Substitutions in a minibinder for ribonuclease VapC

The target is the bacterial ribonuclease VapC.

Target sequence: MARGSIKVPAGPLVLDSSCWLEVFGATDRAKLYQNAAADPTLLVVPVVTLYEVYKTLRRIRDASIASRAAAYMQQGDVVELDAALCLAAADNGLPFADSLIYATALARGATLWTQDAHFDGLPGVKYFPKS

Starting binder sequence: GGSPEAQIEKRKELKRLAAMIEFYELRIEAFKIKGSGPIEQEMIADLKQNLKETQEAYARVAAL

In silico complex, binder last:
Amino acid sequence: MARGSIKVPAGPLVLDSSCWLEVFGATDRAKLYQNAAADPTLLVVPVVTLYEVYKTLRRIRDASIASRAAAYMQQGDVVELDAALCLAAADNGLPFADSLIYATALARGATLWTQDAHFDGLPGVKYFPKS
Amino acid sequence: GGSPEAQIEKRKELKRLAAMIEFYELRIEAFKIKGSGPIEQEMIADLKQNLKETQEAYARVAAL
């Protein structure tokens, strides 16, 4: 079996916050996302995802792990919020953080990988159900 | 080649490989903190192999 059996798409990729947390939290599901997360040249990182991952790791691990994870994520294309992106997000019918993440993926032509059922069936989404 | 384009590509690749090295080191630390069971030890071994291969790739690119 080749190292990292989950296919990574050729184009740009957004990992949802929970996918990042599987990887950095060393969970059983980390293997689904680890190869995608390992190549920063493919990663598009919504600034909201950076916030959510840092905040969670700071709470459940420590400042050093949270800062190192955030520094790693910033090797990807970190996408800041501006008015146009926020308005696009407000129009897509998703909850606040999800709406910004999806709008960011669309703005970059990126595939969004997620474990959140809110996204299942939306264009440009690869959904990984937890059960 | 020492062309400006070749030096730009070399720097990009070294940056990518350095980021991957940090990624694998961070993940090894996370599994060590989680525990010492057989699943964690297998993941650590796999990550150490990935780390070693990435470090070797870094050395090869750096030598170009």

Every structure and binding outcome described here comes from computation rather than experiment.

What verdict would you give E22W, made in the starting binder, for binding the target? Unfavourable; predicted binding goes down sharply. Glu22, on the binder's first helix, forms a salt bridge with target Arg68, and with tryptophan there the binder cannot be placed reliably. Lost charge, added bulk or both may be responsible. The starting binder remains the template, the best design so far, on which the next is built.

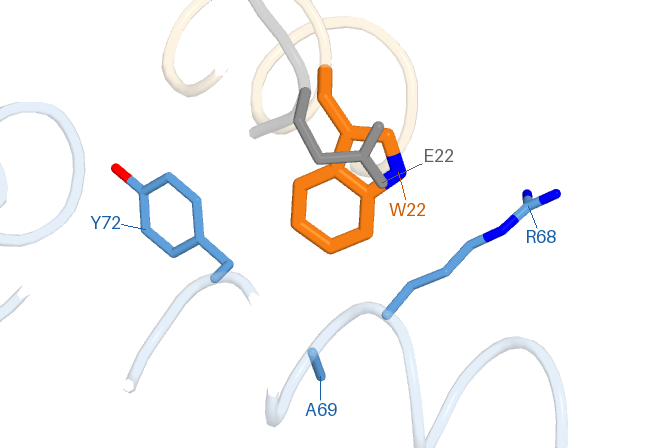
E22W beside target Arg68, Ala69 and Tyr72, with the old side chain in gray, the new one in orange and target residues in blue. Here and below, any dashes link polar atoms that lie close in one sampled model; the text counts only contacts that most of the models share.

Is binding preserved, improved, or reduced following E22I and F23M? Greatly reduced, in the prediction. Isoleucine cannot keep the salt bridge to target Arg68, and methionine replaces a ring that rests against target Val23, Phe24, Ala37, Ala38 and Tyr72. No dependable model of the complex emerges, and either substitution could be at fault. Neither is kept.

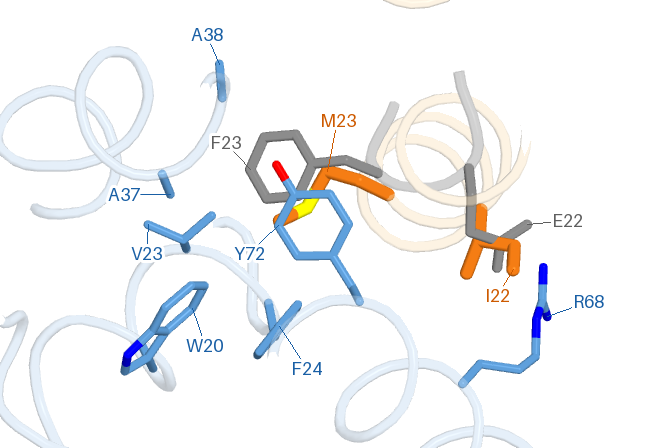
E22I and F23M near target Val23, Phe24, Ala37, Ala38, Arg68 and Tyr72.

Does R16K with A30E favour binding or disfavour it? The pair is predicted to disfavour it strongly. In the template, binder Arg16 lies against target Pro40 and Thr41, while binder Ala30 grazes target Phe24 and Ala26. Lysine keeps the charge but changes the shape, and glutamate brings a charge near nonpolar groups. Either might hurt, but the binding mode is too uncertain to tell, and the template stands.

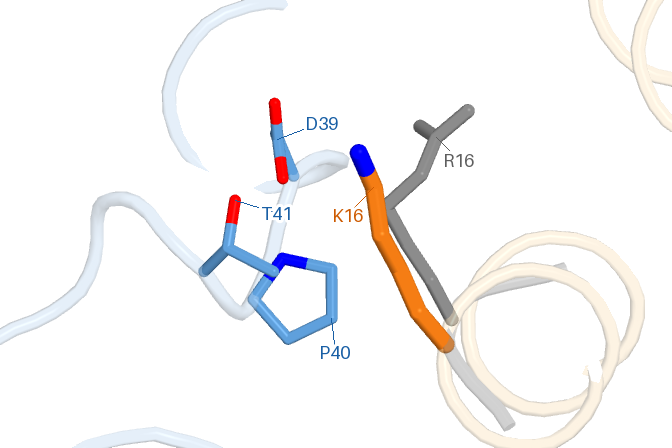
R16K beside target Asp39, Pro40 and Thr41.

What verdict would you give F31V? Favourable; predicted binding goes up by a large margin. Both side chains touch Ala26 in a target loop. Elsewhere, binder Ala19 reaches target Pro40, binder Ile33 meets target Ile65, and binder Arg27 hydrogen-bonds to the backbone of target Val23, although binder Glu29 loses its salt bridge to target Arg68. In this setting, the smaller residue may let the helix settle more comfortably. This design becomes the template.

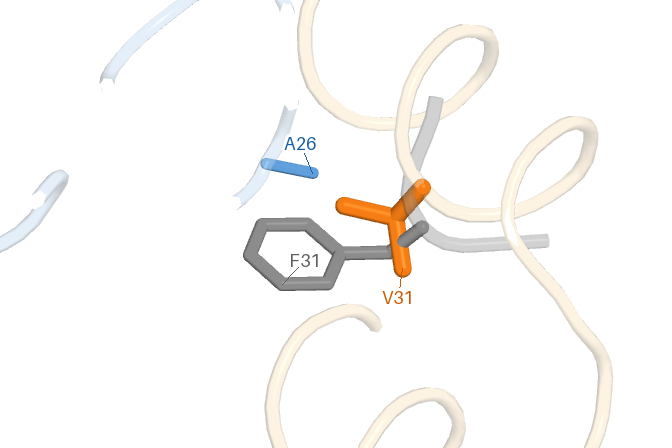
F31V next to target Ala26.

Following F23Y, is binding preserved, improved, or reduced? Improved, as modelled. Tyrosine keeps the ring's contacts with target Val23, Phe24, Ala37, Ala38 and Tyr72, and adds a hydrogen bond to the backbone of target Gln34. Its hydroxyl seems to suit the polar rim of this hydrophobic patch. Binder Glu29 also comes against target Ile65, while binder Arg27 loses its backbone hydrogen bond to target Val23. F23Y joins F31V in the template.

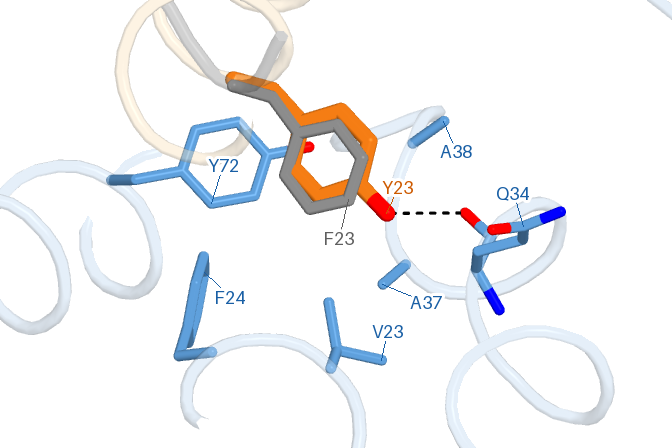
F23Y among target Val23, Phe24, Gln34, Ala37, Ala38 and Tyr72.

Does L26Y favour binding or disfavour it? It strongly disfavours predicted binding. Binder Leu26 nestles among target Phe24, Ile65, Arg68 and Ala69. Tyrosine touches the same residues and even hydrogen-bonds to the Ile65 backbone, but binder Tyr23 parts from target Phe24, and binder Glu29 from target Ile65. The larger ring probably disturbs the packing around it, so leucine stays.

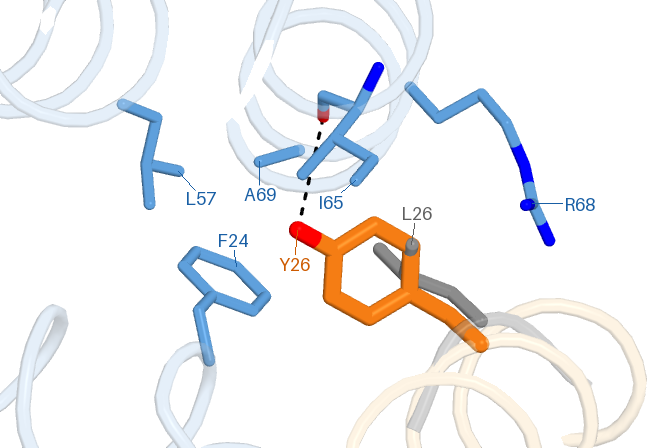
L26Y among target Phe24, Leu57, Ile65, Arg68 and Ala69.

How would you judge A19F for binding the target? Unfavourable; computed binding drops steeply. Binder Ala19 contacts target Gln75. Phenylalanine keeps that contact and adds target Pro40, while binder Arg27 gains packing against target Gln34. These contacts do not explain the drop, though the ring may be too bulky for the site. The template keeps alanine.

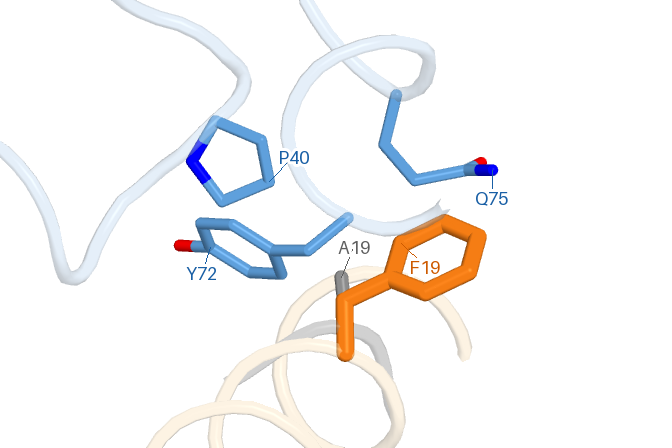
A19F near target Pro40, Tyr72 and Gln75.

Is binding preserved, improved, or reduced following L26F? It is predicted to be much reduced. Phenylalanine retains leucine's target partners, Phe24, Ile65, Arg68 and Ala69. As with tyrosine here, however, binder Tyr23 loses target Phe24 and binder Glu29 loses target Ile65; binder Ala19 also leaves target Gln75. The similar results suggest that the aromatic ring itself fits poorly, with or without a hydroxyl. Leu26 is retained.

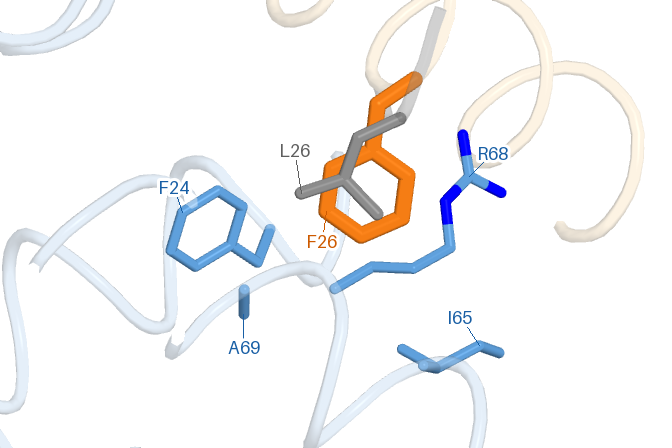
L26F among target Phe24, Ile65, Arg68 and Ala69.

Do R27L and A30N together favour binding or disfavour it? Neither, it seems; predicted binding is about the same. Binder Leu27 keeps arginine's packing against target Val23 and Phe24 but gives up its hydrogen bond to target Gln34. Binder Asn30 hydrogen-bonds to the backbone of target Phe24, a residue alanine only brushes, and binder Tyr24 gains contacts with target Asn35 and Ala38. Gains and losses may cancel, and the template is unchanged.

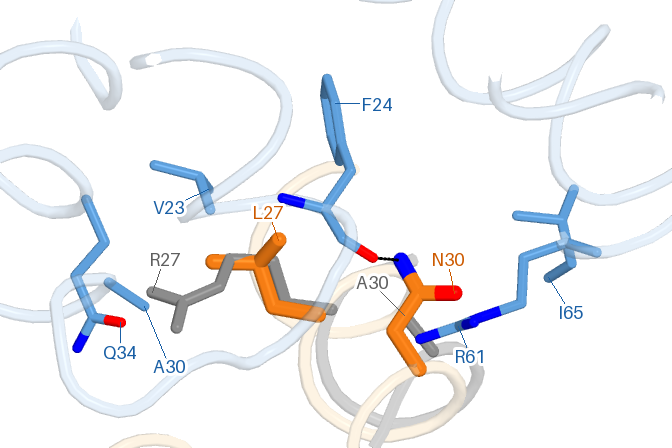
R27L and A30N near target Val23, Phe24, Gln34 and Ile65.

What verdict would you give R16N, A19L and Y24L together? Unfavourable; modelled binding falls a long way. In this template, binder Arg16 forms a salt bridge with target Asp39 and leans on target Thr41, whereas the short, neutral asparagine hardly reaches Thr41. Binder Leu19 touches target Gln75 as alanine does, and binder Leu24 loses tyrosine's faint contact with target Ala38. The missing charge pair is a plausible cause, even though binder Glu22 regains its bridge to target Arg68, but the substitutions cannot be separated. None is kept.

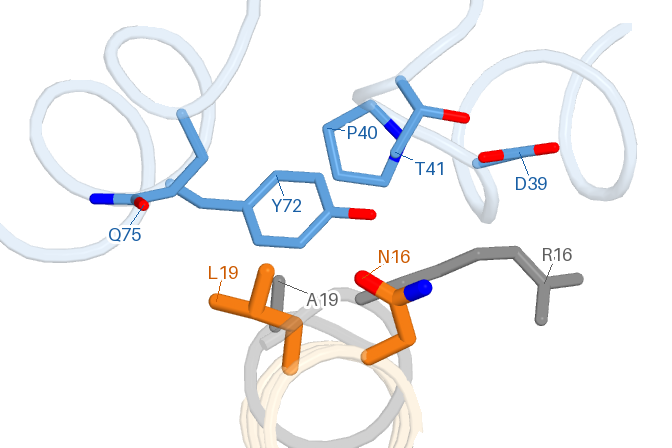
R16N and A19L near target Asp39, Pro40, Thr41, Tyr72 and Gln75.

Is binding preserved, improved, or reduced following E29F and I33G? Roughly preserved, by the prediction. Binder Phe29 contacts target Ile65 just as glutamate does, while binder Gly33 loses isoleucine's contact with that residue. The backbone of binder Ala30 gains a hydrogen bond to target Arg61, and binder Val31 leaves target Ala26. This end of the helix appears able to trade contacts, but the template stays as it is.

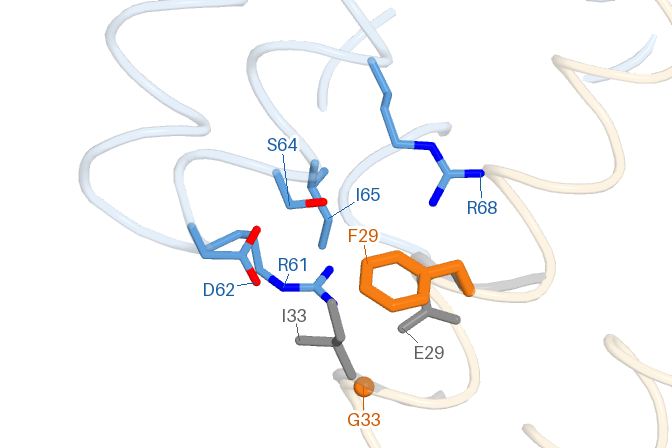
E29F and I33G near target Arg61, Ile65 and Arg68.

Does combining Y23I, L26W and I33E favour binding or disfavour it? It heavily disfavours computed binding. Binder Ile23 lacks tyrosine's contact with target Phe24 and its hydrogen bond to target Gln34, and binder Trp26 puts a large ring in leucine's place. Binder Glu33 exchanges packing against target Ile65 for a salt bridge with target Arg61. The whole binder shifts, losing contacts with target Thr41 and Gln75. Crowding at position 26 would fit the other aromatic substitutions there, though this design does not isolate it. All three are set aside.

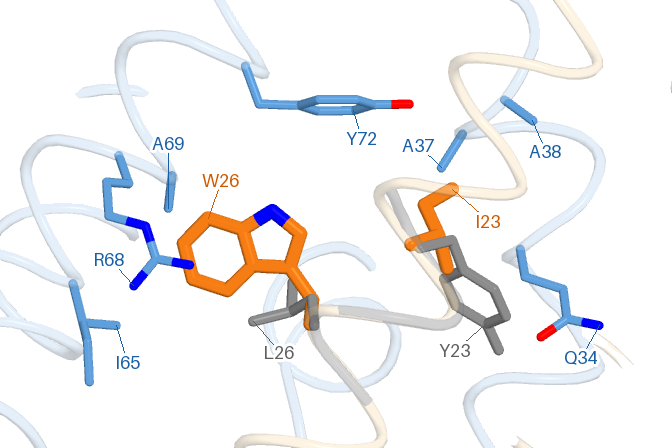
Y23I and L26W near target Gln34, Ala38, Ile65, Arg68 and Tyr72, with the old binder overlaid on the new pose.

What is your verdict on R16W with I33E? Unfavourable; expected binding goes down greatly. Tryptophan cannot reproduce arginine's salt bridge to target Asp39, and glutamate puts a charge where isoleucine meets the nonpolar target Ile65. The resulting complex is too uncertain for its contacts to be read, so the blame stays unassigned and the template is unaltered.

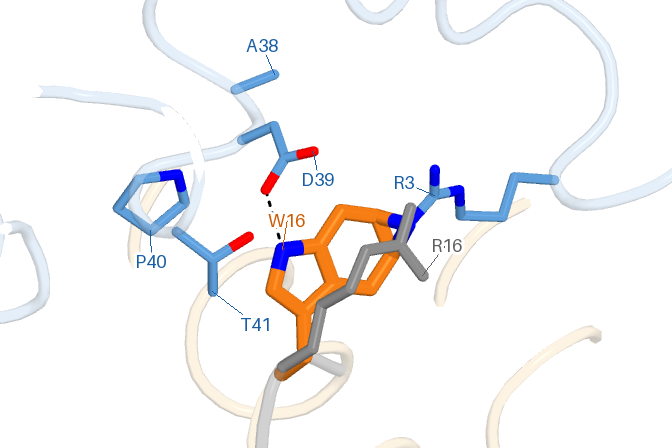
R16W near target Ala38, Asp39, Pro40 and Thr41.

Following R27L and L47N, is binding preserved, improved, or reduced? Predicted binding is improved. Binder Leu27 lies against target Val23, Phe24 and Gln34, without arginine's hydrogen bond to Gln34. On the binder's second helix, Asn47 now supplies such a bond, from a position where leucine has no lasting contact. Binder Lys34 also gains a salt bridge to target Asp28. The pair may divide arginine's nonpolar and polar jobs between them, although L47N is not tested alone. Both enter the template.

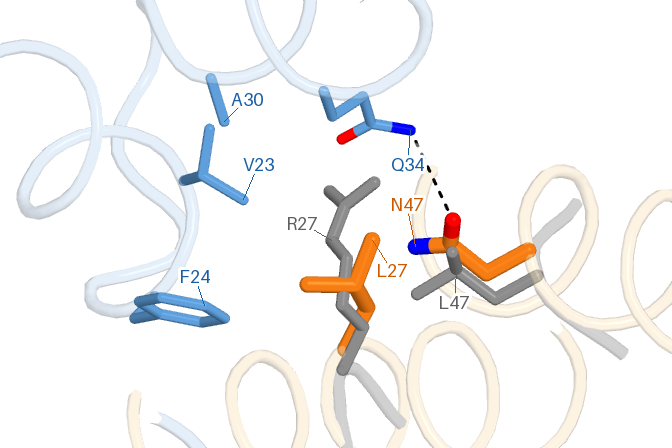
R27L and L47N near target Val23, Phe24, Ala30 and Gln34.

Do E29V, V31F and I39Y together favour binding or disfavour it? They favour it, according to the prediction. On the second helix, binder Ile39 has no stable partner, but Tyr39 lies along target loop residues Thr27 and Asp28 and hydrogen-bonds to their backbone. Binder Met43 moves from target Ala26 to target Lys31 and Gln34, and binder Lys34 loses its salt bridge. Binder Val29 only skims target Ile65, which glutamate rests against, while binder Phe31 touches target Ala26 as valine does. The new loop contacts may outweigh any cost of restoring phenylalanine, but no substitution can be credited alone. All three are carried forward.

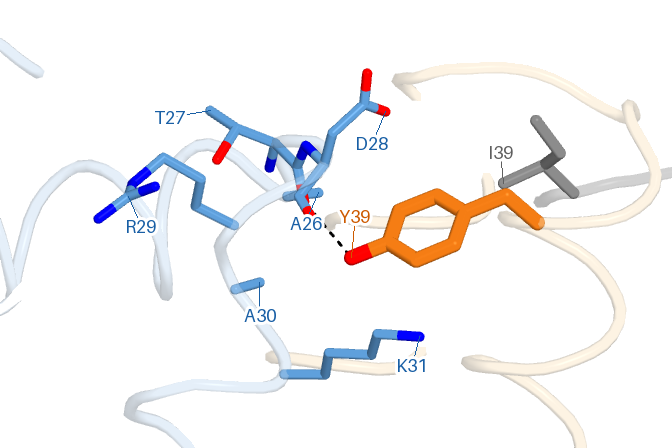
I39Y beside the target stretch from Ala26 to Lys31, including Thr27 and Asp28.

What verdict would you give R16L with Y23A? Unfavourable; predicted binding is far lower. Binder Leu16 still touches target Pro40 and Thr41 but cannot pair with target Asp39. Binder Ala23 keeps only target Tyr72 from tyrosine's broad footprint, and binder Leu27 loses target Phe24. An emptied hydrophobic patch and a missing salt bridge could both contribute. Neither substitution is kept.

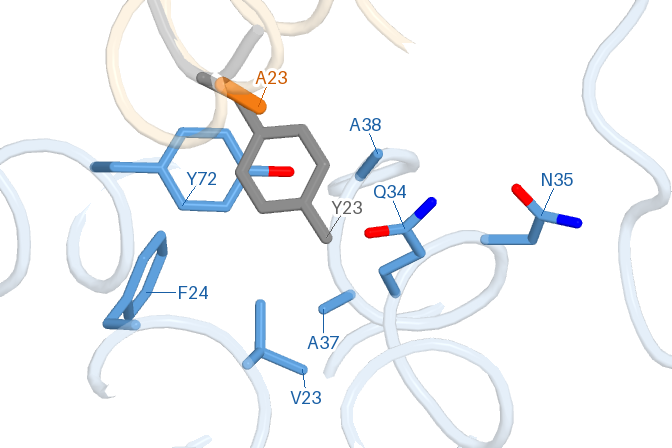
Y23A among target Val23, Phe24, Gln34, Ala37, Ala38 and Tyr72.

The best design overall carries F23Y, R27L, E29V, I39Y and L47N, with position 31 back at its starting phenylalanine. Its interface is modelled with confidence, and it is predicted to bind far better than the starting binder.

Final binder sequence: GGSPEAQIEKRKELKRLAAMIEYYELLIVAFKIKGSGPYEQEMIADNKQNLKETQEAYARVAAL

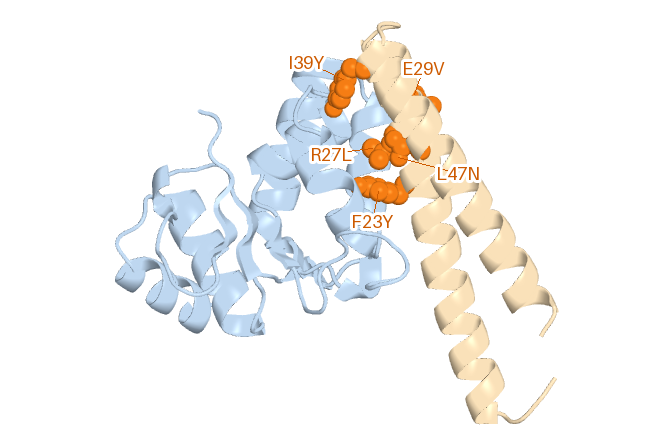
The whole final complex, with the target in pale blue, the binder in pale orange and side chains that differ from the start as orange spheres.

What does this target want from a binder? The predictions favour a hydrophobic centre on the first helix. Binder Tyr23 covers the patch around target Val23, Phe24 and Tyr72 while bonding to the backbone of target Gln34, and leucines at binder positions 26 and 27 pack beside it. Nearby, they favour a small binder Ala19 and keeping binder Arg16 opposite target Asp39. Binder Glu22 also seems worth keeping, although its salt bridge to target Arg68 comes and goes. On the second helix, the better designs offer hydrogen-bonding side chains, Tyr39 for the target's loop backbone and Asn47 for target Gln34, each tested only alongside other substitutions.

The predictions argue against aromatic rings at binder positions 19, 22 and 26, even where these add contacts. Every design that replaces Arg16 or removes the ring at position 23 also fares much worse, though each carries other changes. Binder position 29 appears tolerant, and the choice between valine and phenylalanine at position 31 may depend on the rest of the interface.